Side-chain substitutions in a minibinder against an XRE-family transcriptional regulator

The target is a Microbacteriaceae transcriptional regulator with an XRE-family helix-turn-helix domain, and the sequence used may cover only part of the protein. All structures and binding outcomes described here are computed rather than measured.

Target sequence: MSEKDRLMDDASQATASTRPERLWRHLVGEQLRGIRTERGETLRDVAARAAVSPQYLSEIERGHKEPSSEILAALGESLDTTLLDLTNGVADRLRSATASRGEFTLAA

Starting binder, a 70-residue minibinder: STKEKYISAFKEEYREAVKENPDLSEEEKVFIMLKLLKKYEEIMKASGVSEELADNIVAYIILDYVKNNQ

The predicted pose of the binder on its target:
């Protein structure tokens, strides 16, 4: 599998049909939302502790905004987790997505 | 290739940042990695790299980081 010029046509099995749009931005958001809902906390409470607006947190959770590492650290603190744990969780989601769609040309 | 170019550049810059700060904790190393990742996303966007390719490069960097830095 060439990861070079062929990466661009891995729009999954449809070109390849799978696309990498479920990547970092969306998976970070999914991870944060997963932790927040597991803890039974509202957007308002988590956002207040992290000094961001609930709207901004909502946008992050939905993958519409990519937070800086400073914002991620603050959200991690608010959710009683670490950047390391967040990163590991995103990596797990990436591996799961890759396994589901077959190879999407990511060399891990 | 474009992918190899950005990955190599990212890894070199990360290695130098960590080398310059020998007492970094794991959390501080992850912070640096994420800060550089966002920097490289901006570089790739400014250089005309498609969002799809940039996302693939970012995914590779994250998976490689976790594999090699736990």
């Amino acid at each position: 599998m060439s990861e070079k010029d062929r990466l661009m046509d891995d729009a999954s099995q449809a070109t390849a049909s799978t696309r990498p749009e479920r990547l970092w931005r969306h998976l970070v958001g999914e991870q944060l939302r997963g932790i927040r809902t597991e803890r039974g906390e509202t957007l308002r409470d988590v956002a207040a502790r992290a000094a961001v607006s609930p709207q901004y947190l909502s946008e992050i959770e939905r993958g519409h905004k990519e937070p800086s590492s400073e914002i991620l650290a603050a959200l991690g603190e608010s959710l009683d987790t670490t950047l390391l744990d967040l990163t590991n969780g995103v990596a797990d989601r990436l591996r799961s997505a890759t396994a589901s769609r077959g190879e999407f040309t990511l060399a891990a | 290739s474009t992918k190899e170019k950005y990955i190599s550049a990212f890894k070199e810059e990360y290695r130098e940042a960590v080398k310059e700060n020998p007492d970094l904790s794991e959390e501080e190393k992850v912070f640096i990695m994420l800060k550089l990742l966002k920097k490289y996303e901006e570089i790739m966007k400014a250089s005309g790299v498609s969002e799809e390719l940039a996302d693939n490069i970012v995914a590779y960097i994250i998976l490689d980081y976790v594999k090699n830095n736990q």

The site includes the target's helical residues Leu23, Trp24, Ser69, Glu70, Leu83, Leu84, Ala91, Leu94 and Arg95, along with the loop residues Glu66, Ser68 and Thr82. The binder faces it with helices 2 and 3. Substitutions always refer to the binder, and each candidate is made from the running best and compared with it.

The first candidate is K38I+E51D. Binder Lys38, in helix 2, hydrogen-bonds to the backbone of target Glu66, while Glu51, in helix 3, has no lasting contact. The interface is predicted to become stronger, and both substitutions are carried forward. Ile38 rests against target Ser68 and Ser69, and Asp51 grazes target Glu21. A compact nonpolar side chain may suit this surface better than a flexible lysine, although the two changes are not tested separately.

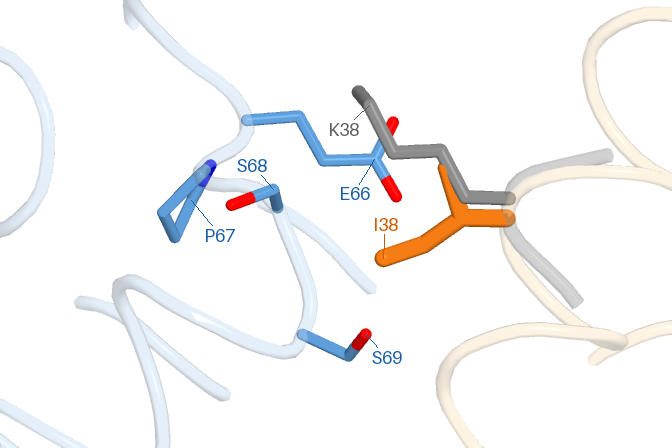
K38I beside target Glu66, Pro67, Ser68 and Ser69, with the old side chain in gray, the new one in orange and target residues in blue. In every panel, a dashed line is a polar contact in that particular model; the discussion ignores those that don't recur across predictions.

L34E replaces a helix 2 leucine that touches target Trp24 and Leu83. Predicted affinity trails that of the running best by a wide margin. The binder can no longer be placed reliably, probably because a carboxylate is costly to bury between nonpolar side chains.

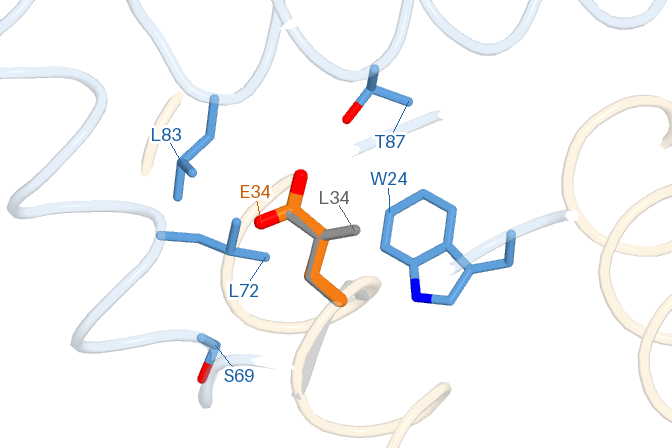
L34E overlaid on the earlier pose, near target Trp24, Leu72 and Leu83.

I38V shortens the isoleucine that lies against target Ser68 and Ser69. The modelled binder holds the target much less tightly. Val38 only brushes target Trp24 and Glu66, and a new contact between binder Leu63 and target Phe104 does not compensate. Valine, smaller by a single carbon, appears too short to reach the serines.

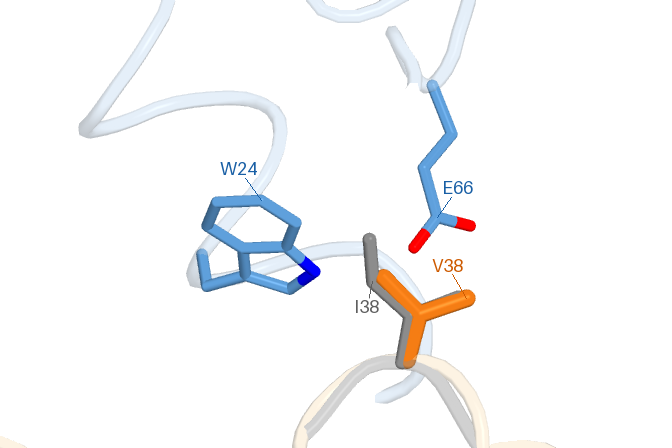
I38V near target Trp24 and Glu66, with the old binder overlaid on the new pose.

In I38L+E41R+I62V, the binder residues replaced are Ile38, against the same serines; Glu41, in helix 2 near the like-charged target Glu66; and Ile62, in helix 3 against target Trp24, Ala91 and Leu94. Predicted binding suffers greatly, and no dependable arrangement of the complex emerges. Altered shape at 38 and lost bulk at 62 could each loosen the fit, and the effect of the charge reversal cannot be separated from theirs.

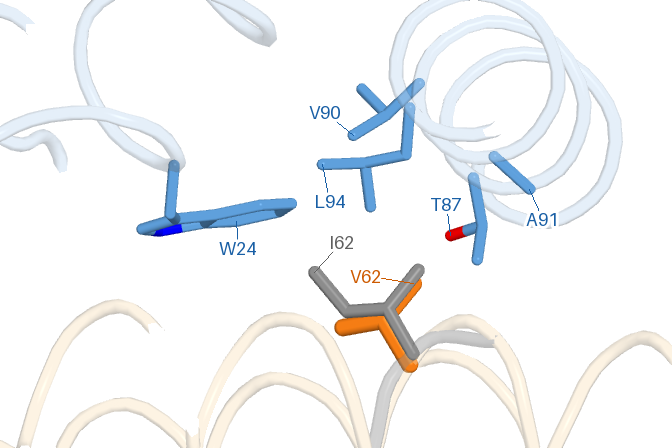
I62V overlaid on the earlier pose, near target Trp24, Ala91 and Leu94.

V30L+I38A+E52R changes binder Val30, which meets target Leu83 and Leu84 from helix 2, together with Ile38 at the serines and Glu52, a helix 3 residue without a stable contact. The combination is predicted to reduce affinity sharply. The binder's placement is uncertain. Given the valine result, alanine is probably too small at 38, though the other substitutions may contribute.

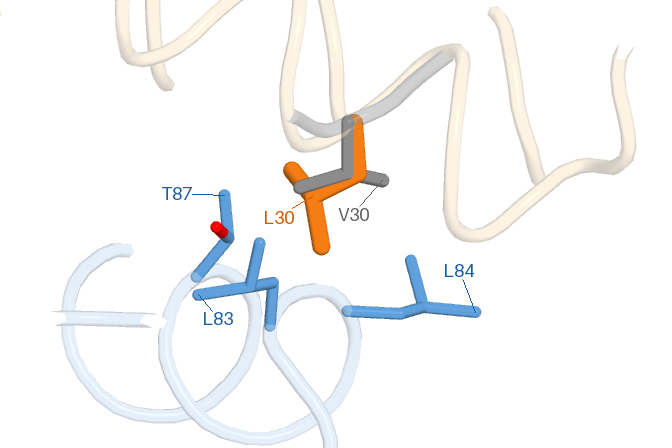
V30L overlaid on the earlier pose, near target Leu83, Leu84 and Thr87.

I38Y puts an aromatic ring in place of the isoleucine at target Ser68 and Ser69. The prediction indicates no real difference in affinity, and Ile38 is kept. Tyr38 touches target Glu66 and both serines, and hydrogen-bonds to Trp24 and the Pro67 backbone. Binder Phe31 also reaches target Ala73, and binder Asp51 forms a salt bridge with target Arg22. The position evidently has room for a larger residue, but the added contacts bring no net benefit, perhaps because the polar groups must give up water to make them.

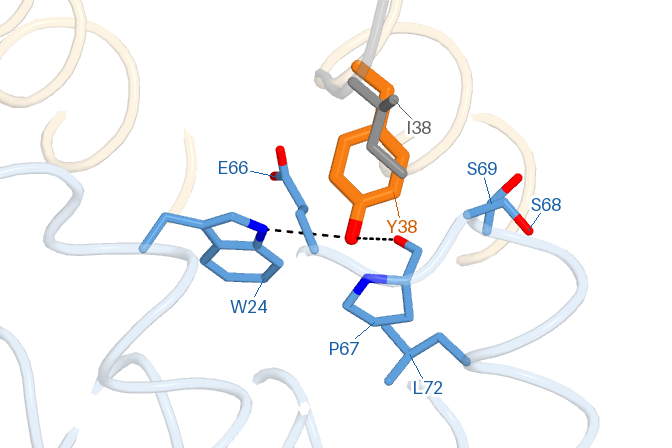
I38Y among target Trp24, Glu66, Pro67, Ser68 and Ser69.

E26W+E52D+A59L alters two binder glutamates with no persistent contact, in helices 2 and 3, and Ala59, which sits in helix 3 against target Leu94 and Phe104. The interface is expected to become far weaker. No trustworthy pose is obtained. Leucine may crowd a space suited to alanine, but it is not tested alone.

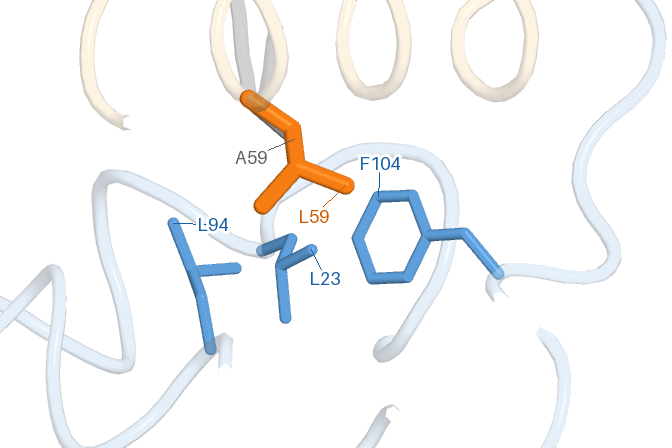
A59L overlaid on the earlier pose, near target Leu23, Leu94 and Phe104.

The next candidate is E27Y+N56K+L63I. Binder Glu27, in helix 2, touches target Thr82 and Leu83 and hydrogen-bonds to the backbone of Leu83 and Leu84. In helix 3, Asn56 skims target Leu106, and Leu63 contacts target Ala91, Leu94 and Arg95. Computed affinity falls well short of the running best, and the complex has no well-defined geometry. Losing the carboxylate that accepts the backbone hydrogen bonds is a plausible cause, though not an isolated one.

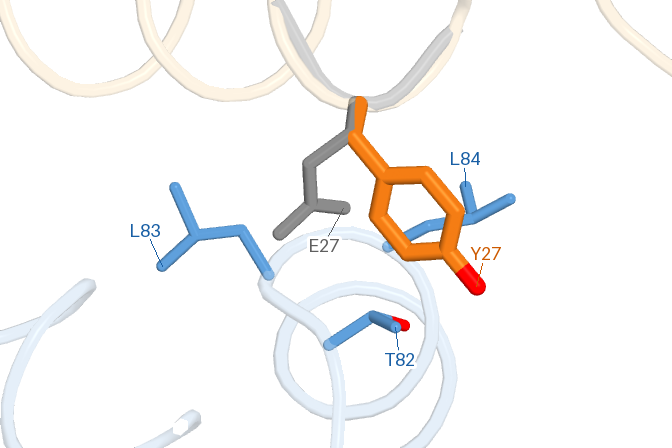
E27Y overlaid on the earlier pose, near target Thr82, Leu83 and Leu84.

L63Y changes only the leucine against target Ala91, Leu94 and Arg95. This binder is predicted to attach much less tightly. It finds no reliable position, which suggests that this stretch of target helix fits the shape of leucine and cannot readily accommodate a long, rigid ring.

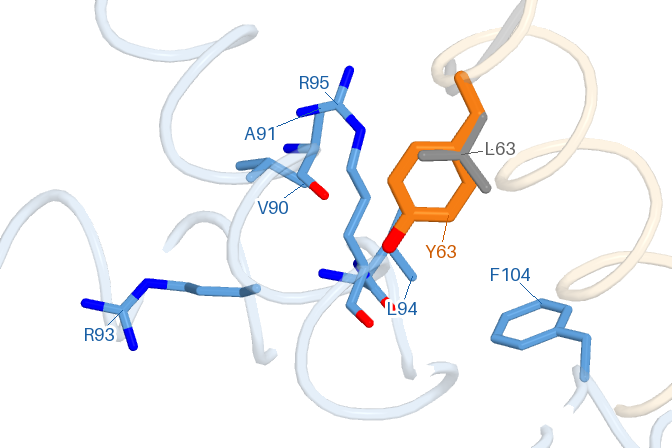
L63Y overlaid on the earlier pose, near target Ala91, Leu94, Arg95 and Phe104.

V58I lengthens a helix 3 valine that touches target Trp24. Predicted binding improves, and the candidate becomes the running best. Ile58 keeps the contact, and the surrounding binder residues adjust: Ile38 now meets the tryptophan, Glu41 hydrogen-bonds to it and touches target Arg22, and Leu34 loses contact with the ring. The extra carbon probably fills space beside the indole and lets the helices close around it more snugly.

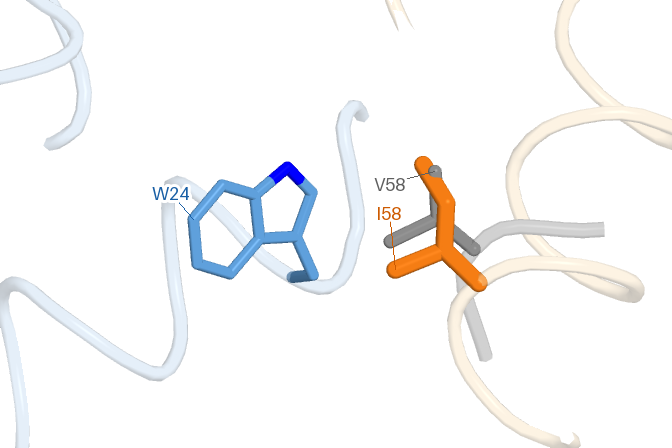
V58I beside target Trp24.

E41F+D55L replaces two acidic binder residues with hydrophobic ones. Glu41 now forms a salt bridge with target Arg22 as well as its hydrogen bond to Trp24. Asp55, in helix 3, also pairs with Arg22 and hydrogen-bonds to the backbone of target Leu23. The pair is predicted to lower affinity greatly. The binder adopts a different pose, with Phe41 against target Leu94 and Leu55 against Leu94 and Arg95. Neither side chain can make the former polar bonds, which probably help to fix the binder's orientation.

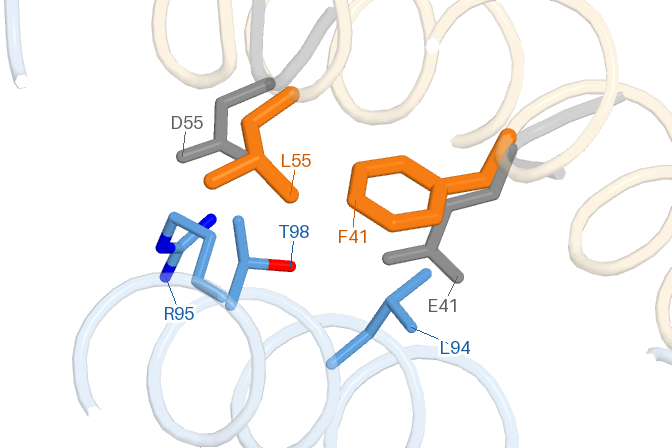
E41F+D55L near target Leu94, Arg95 and Thr98, with the old binder overlaid on the new pose.

E26Q+E27A removes the charges of binder Glu26, which by now touches target Leu84, and Glu27, which hydrogen-bonds to the backbone of target Leu83 and Leu84. The prediction points to a large loss in affinity. The binder's position is unresolved. Alanine cannot make those side-chain hydrogen bonds, which again implicates position 27, although Gln26 may play a part.

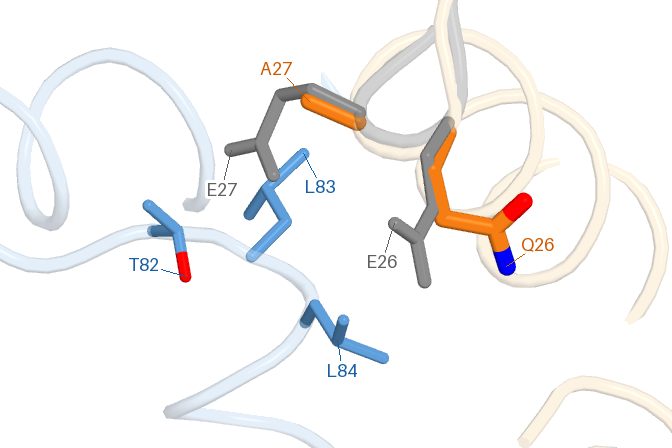
E26Q+E27A overlaid on the earlier pose, near target Thr82, Leu83 and Leu84.

E27D keeps the charge but shortens the side chain that meets target Thr82 and the Leu83 and Leu84 backbone. The modelled interface becomes much weaker. Asp27 retains the same partners, so the contacts do not explain the loss. The shorter reach may strain the hydrogen bonds or pull helix 2 out of its preferred position.

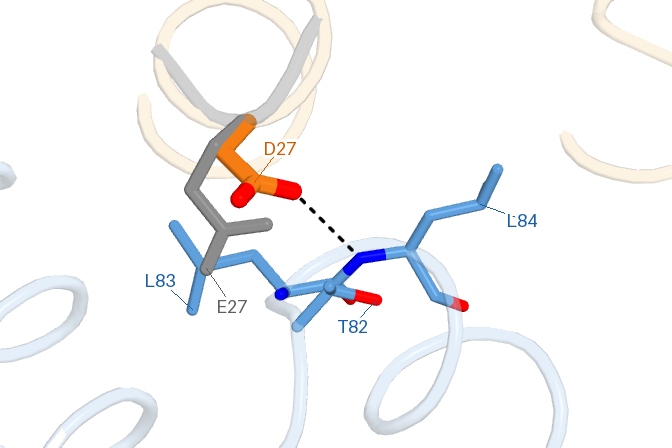
E27D near target Thr82, Leu83 and Leu84, with the old binder overlaid on the new pose.

In E41D+K45D+Y65F, the substituted binder residues are Glu41, bonded to target Arg22 and Trp24, and Lys45 in helix 2 and Tyr65 in helix 3, neither of which holds a contact. Predicted affinity exceeds that of the running best, and all three substitutions are carried forward. Asp41 preserves the salt bridge and hydrogen bond while remaining near target Glu66, Asp45 touches target Pro20, and Phe65 stays off the interface. Binder Asp51 gains a contact with Pro20 and binder Ala54 with Arg22, while the salt bridge from binder Lys35 to target Glu70 and the contact from binder Val66 to target Asn88 disappear. More negative charge near Arg22 may be favorable, but no single substitution can be credited.

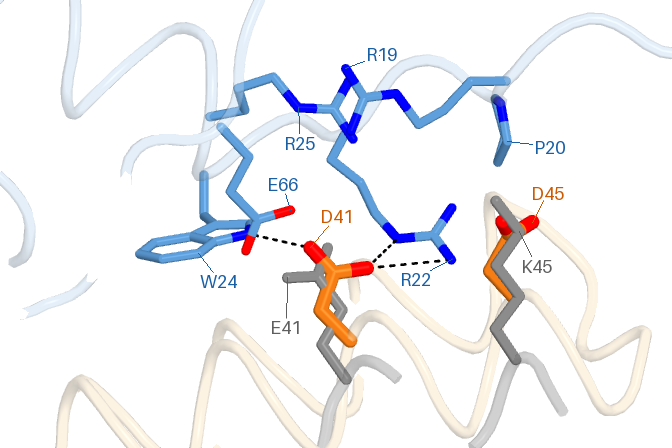
E41D+K45D near target Arg19, Pro20, Arg22, Trp24 and Glu66.

L37I rearranges the branching of a helix 2 leucine that touches target Trp24. The binder is predicted to hold the target about as tightly as before, and Leu37 stays. Ile37 meets the same ring, suggesting that either nonpolar shape serves here.

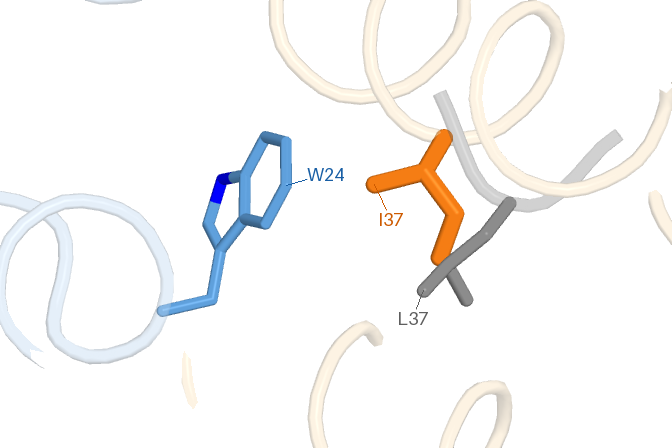
L37I beside target Trp24.

K3V+L63D changes binder Lys3, in helix 1 against target Ala108, and Leu63, against target Ala91, Leu94 and Arg95. Predicted binding suffers. Val3 touches target Leu106, Asp63 forms a salt bridge with Arg95, and binder Glu27 gains a hydrogen bond to target Thr82, while binder Asp51 leaves target Pro20. The salt bridge probably does not repay the lost nonpolar contacts with Ala91 and Leu94, although Val3 may share responsibility.

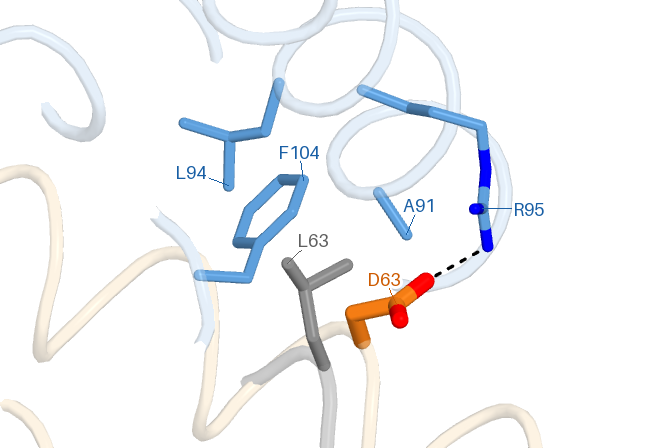
L63D near target Ala91, Leu94, Arg95 and Phe104.

The best design overall carries K38I+E41D+K45D+E51D+V58I+Y65F. It is predicted to bind far better than the starting binder, and its interface is modelled with confidence.

Final binder sequence: STKEKYISAFKEEYREAVKENPDLSEEEKVFIMLKLLIKYDEIMDASGVSDELADNIIAYIILDFVKNNQ

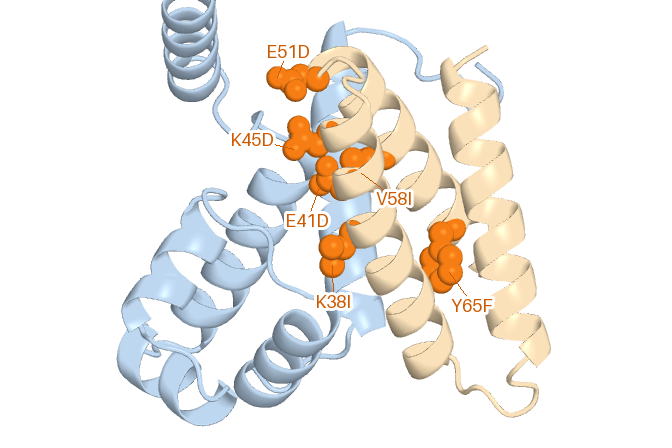
The final complex, with the target in pale blue, the binder in pale orange and side chains that differ from the start as orange spheres.

The predictions favor a closely fitted nonpolar center around target Trp24, supplied by binder positions 37, 38, 58 and 62. Leucine and isoleucine both serve at 37, and isoleucine is preferred to valine at 58. Position 38 needs enough reach to meet target Ser68 and Ser69, which isoleucine and tyrosine have and valine appears to lack. On either side, binder Val30, Phe31 and Leu34 cover target Leu83, while binder Ala59, Ile62 and Leu63 cover target Leu94. The preferences for Val30, Ala59 and Ile62 are tentative because these residues are changed only in combinations, and Phe31 is untested.

At the edges, the predictions favor glutamate specifically at binder position 27, facing the backbone of target Leu83 and Leu84, and acidic residues at 41, 45, 51 and 55, around target Pro20 to Trp24, though their individual contributions are unresolved. They disfavor shortening Glu27 or Ile38, placing a charge at 34, putting tyrosine or probably aspartate at 63, and making 41 and 55 hydrophobic together.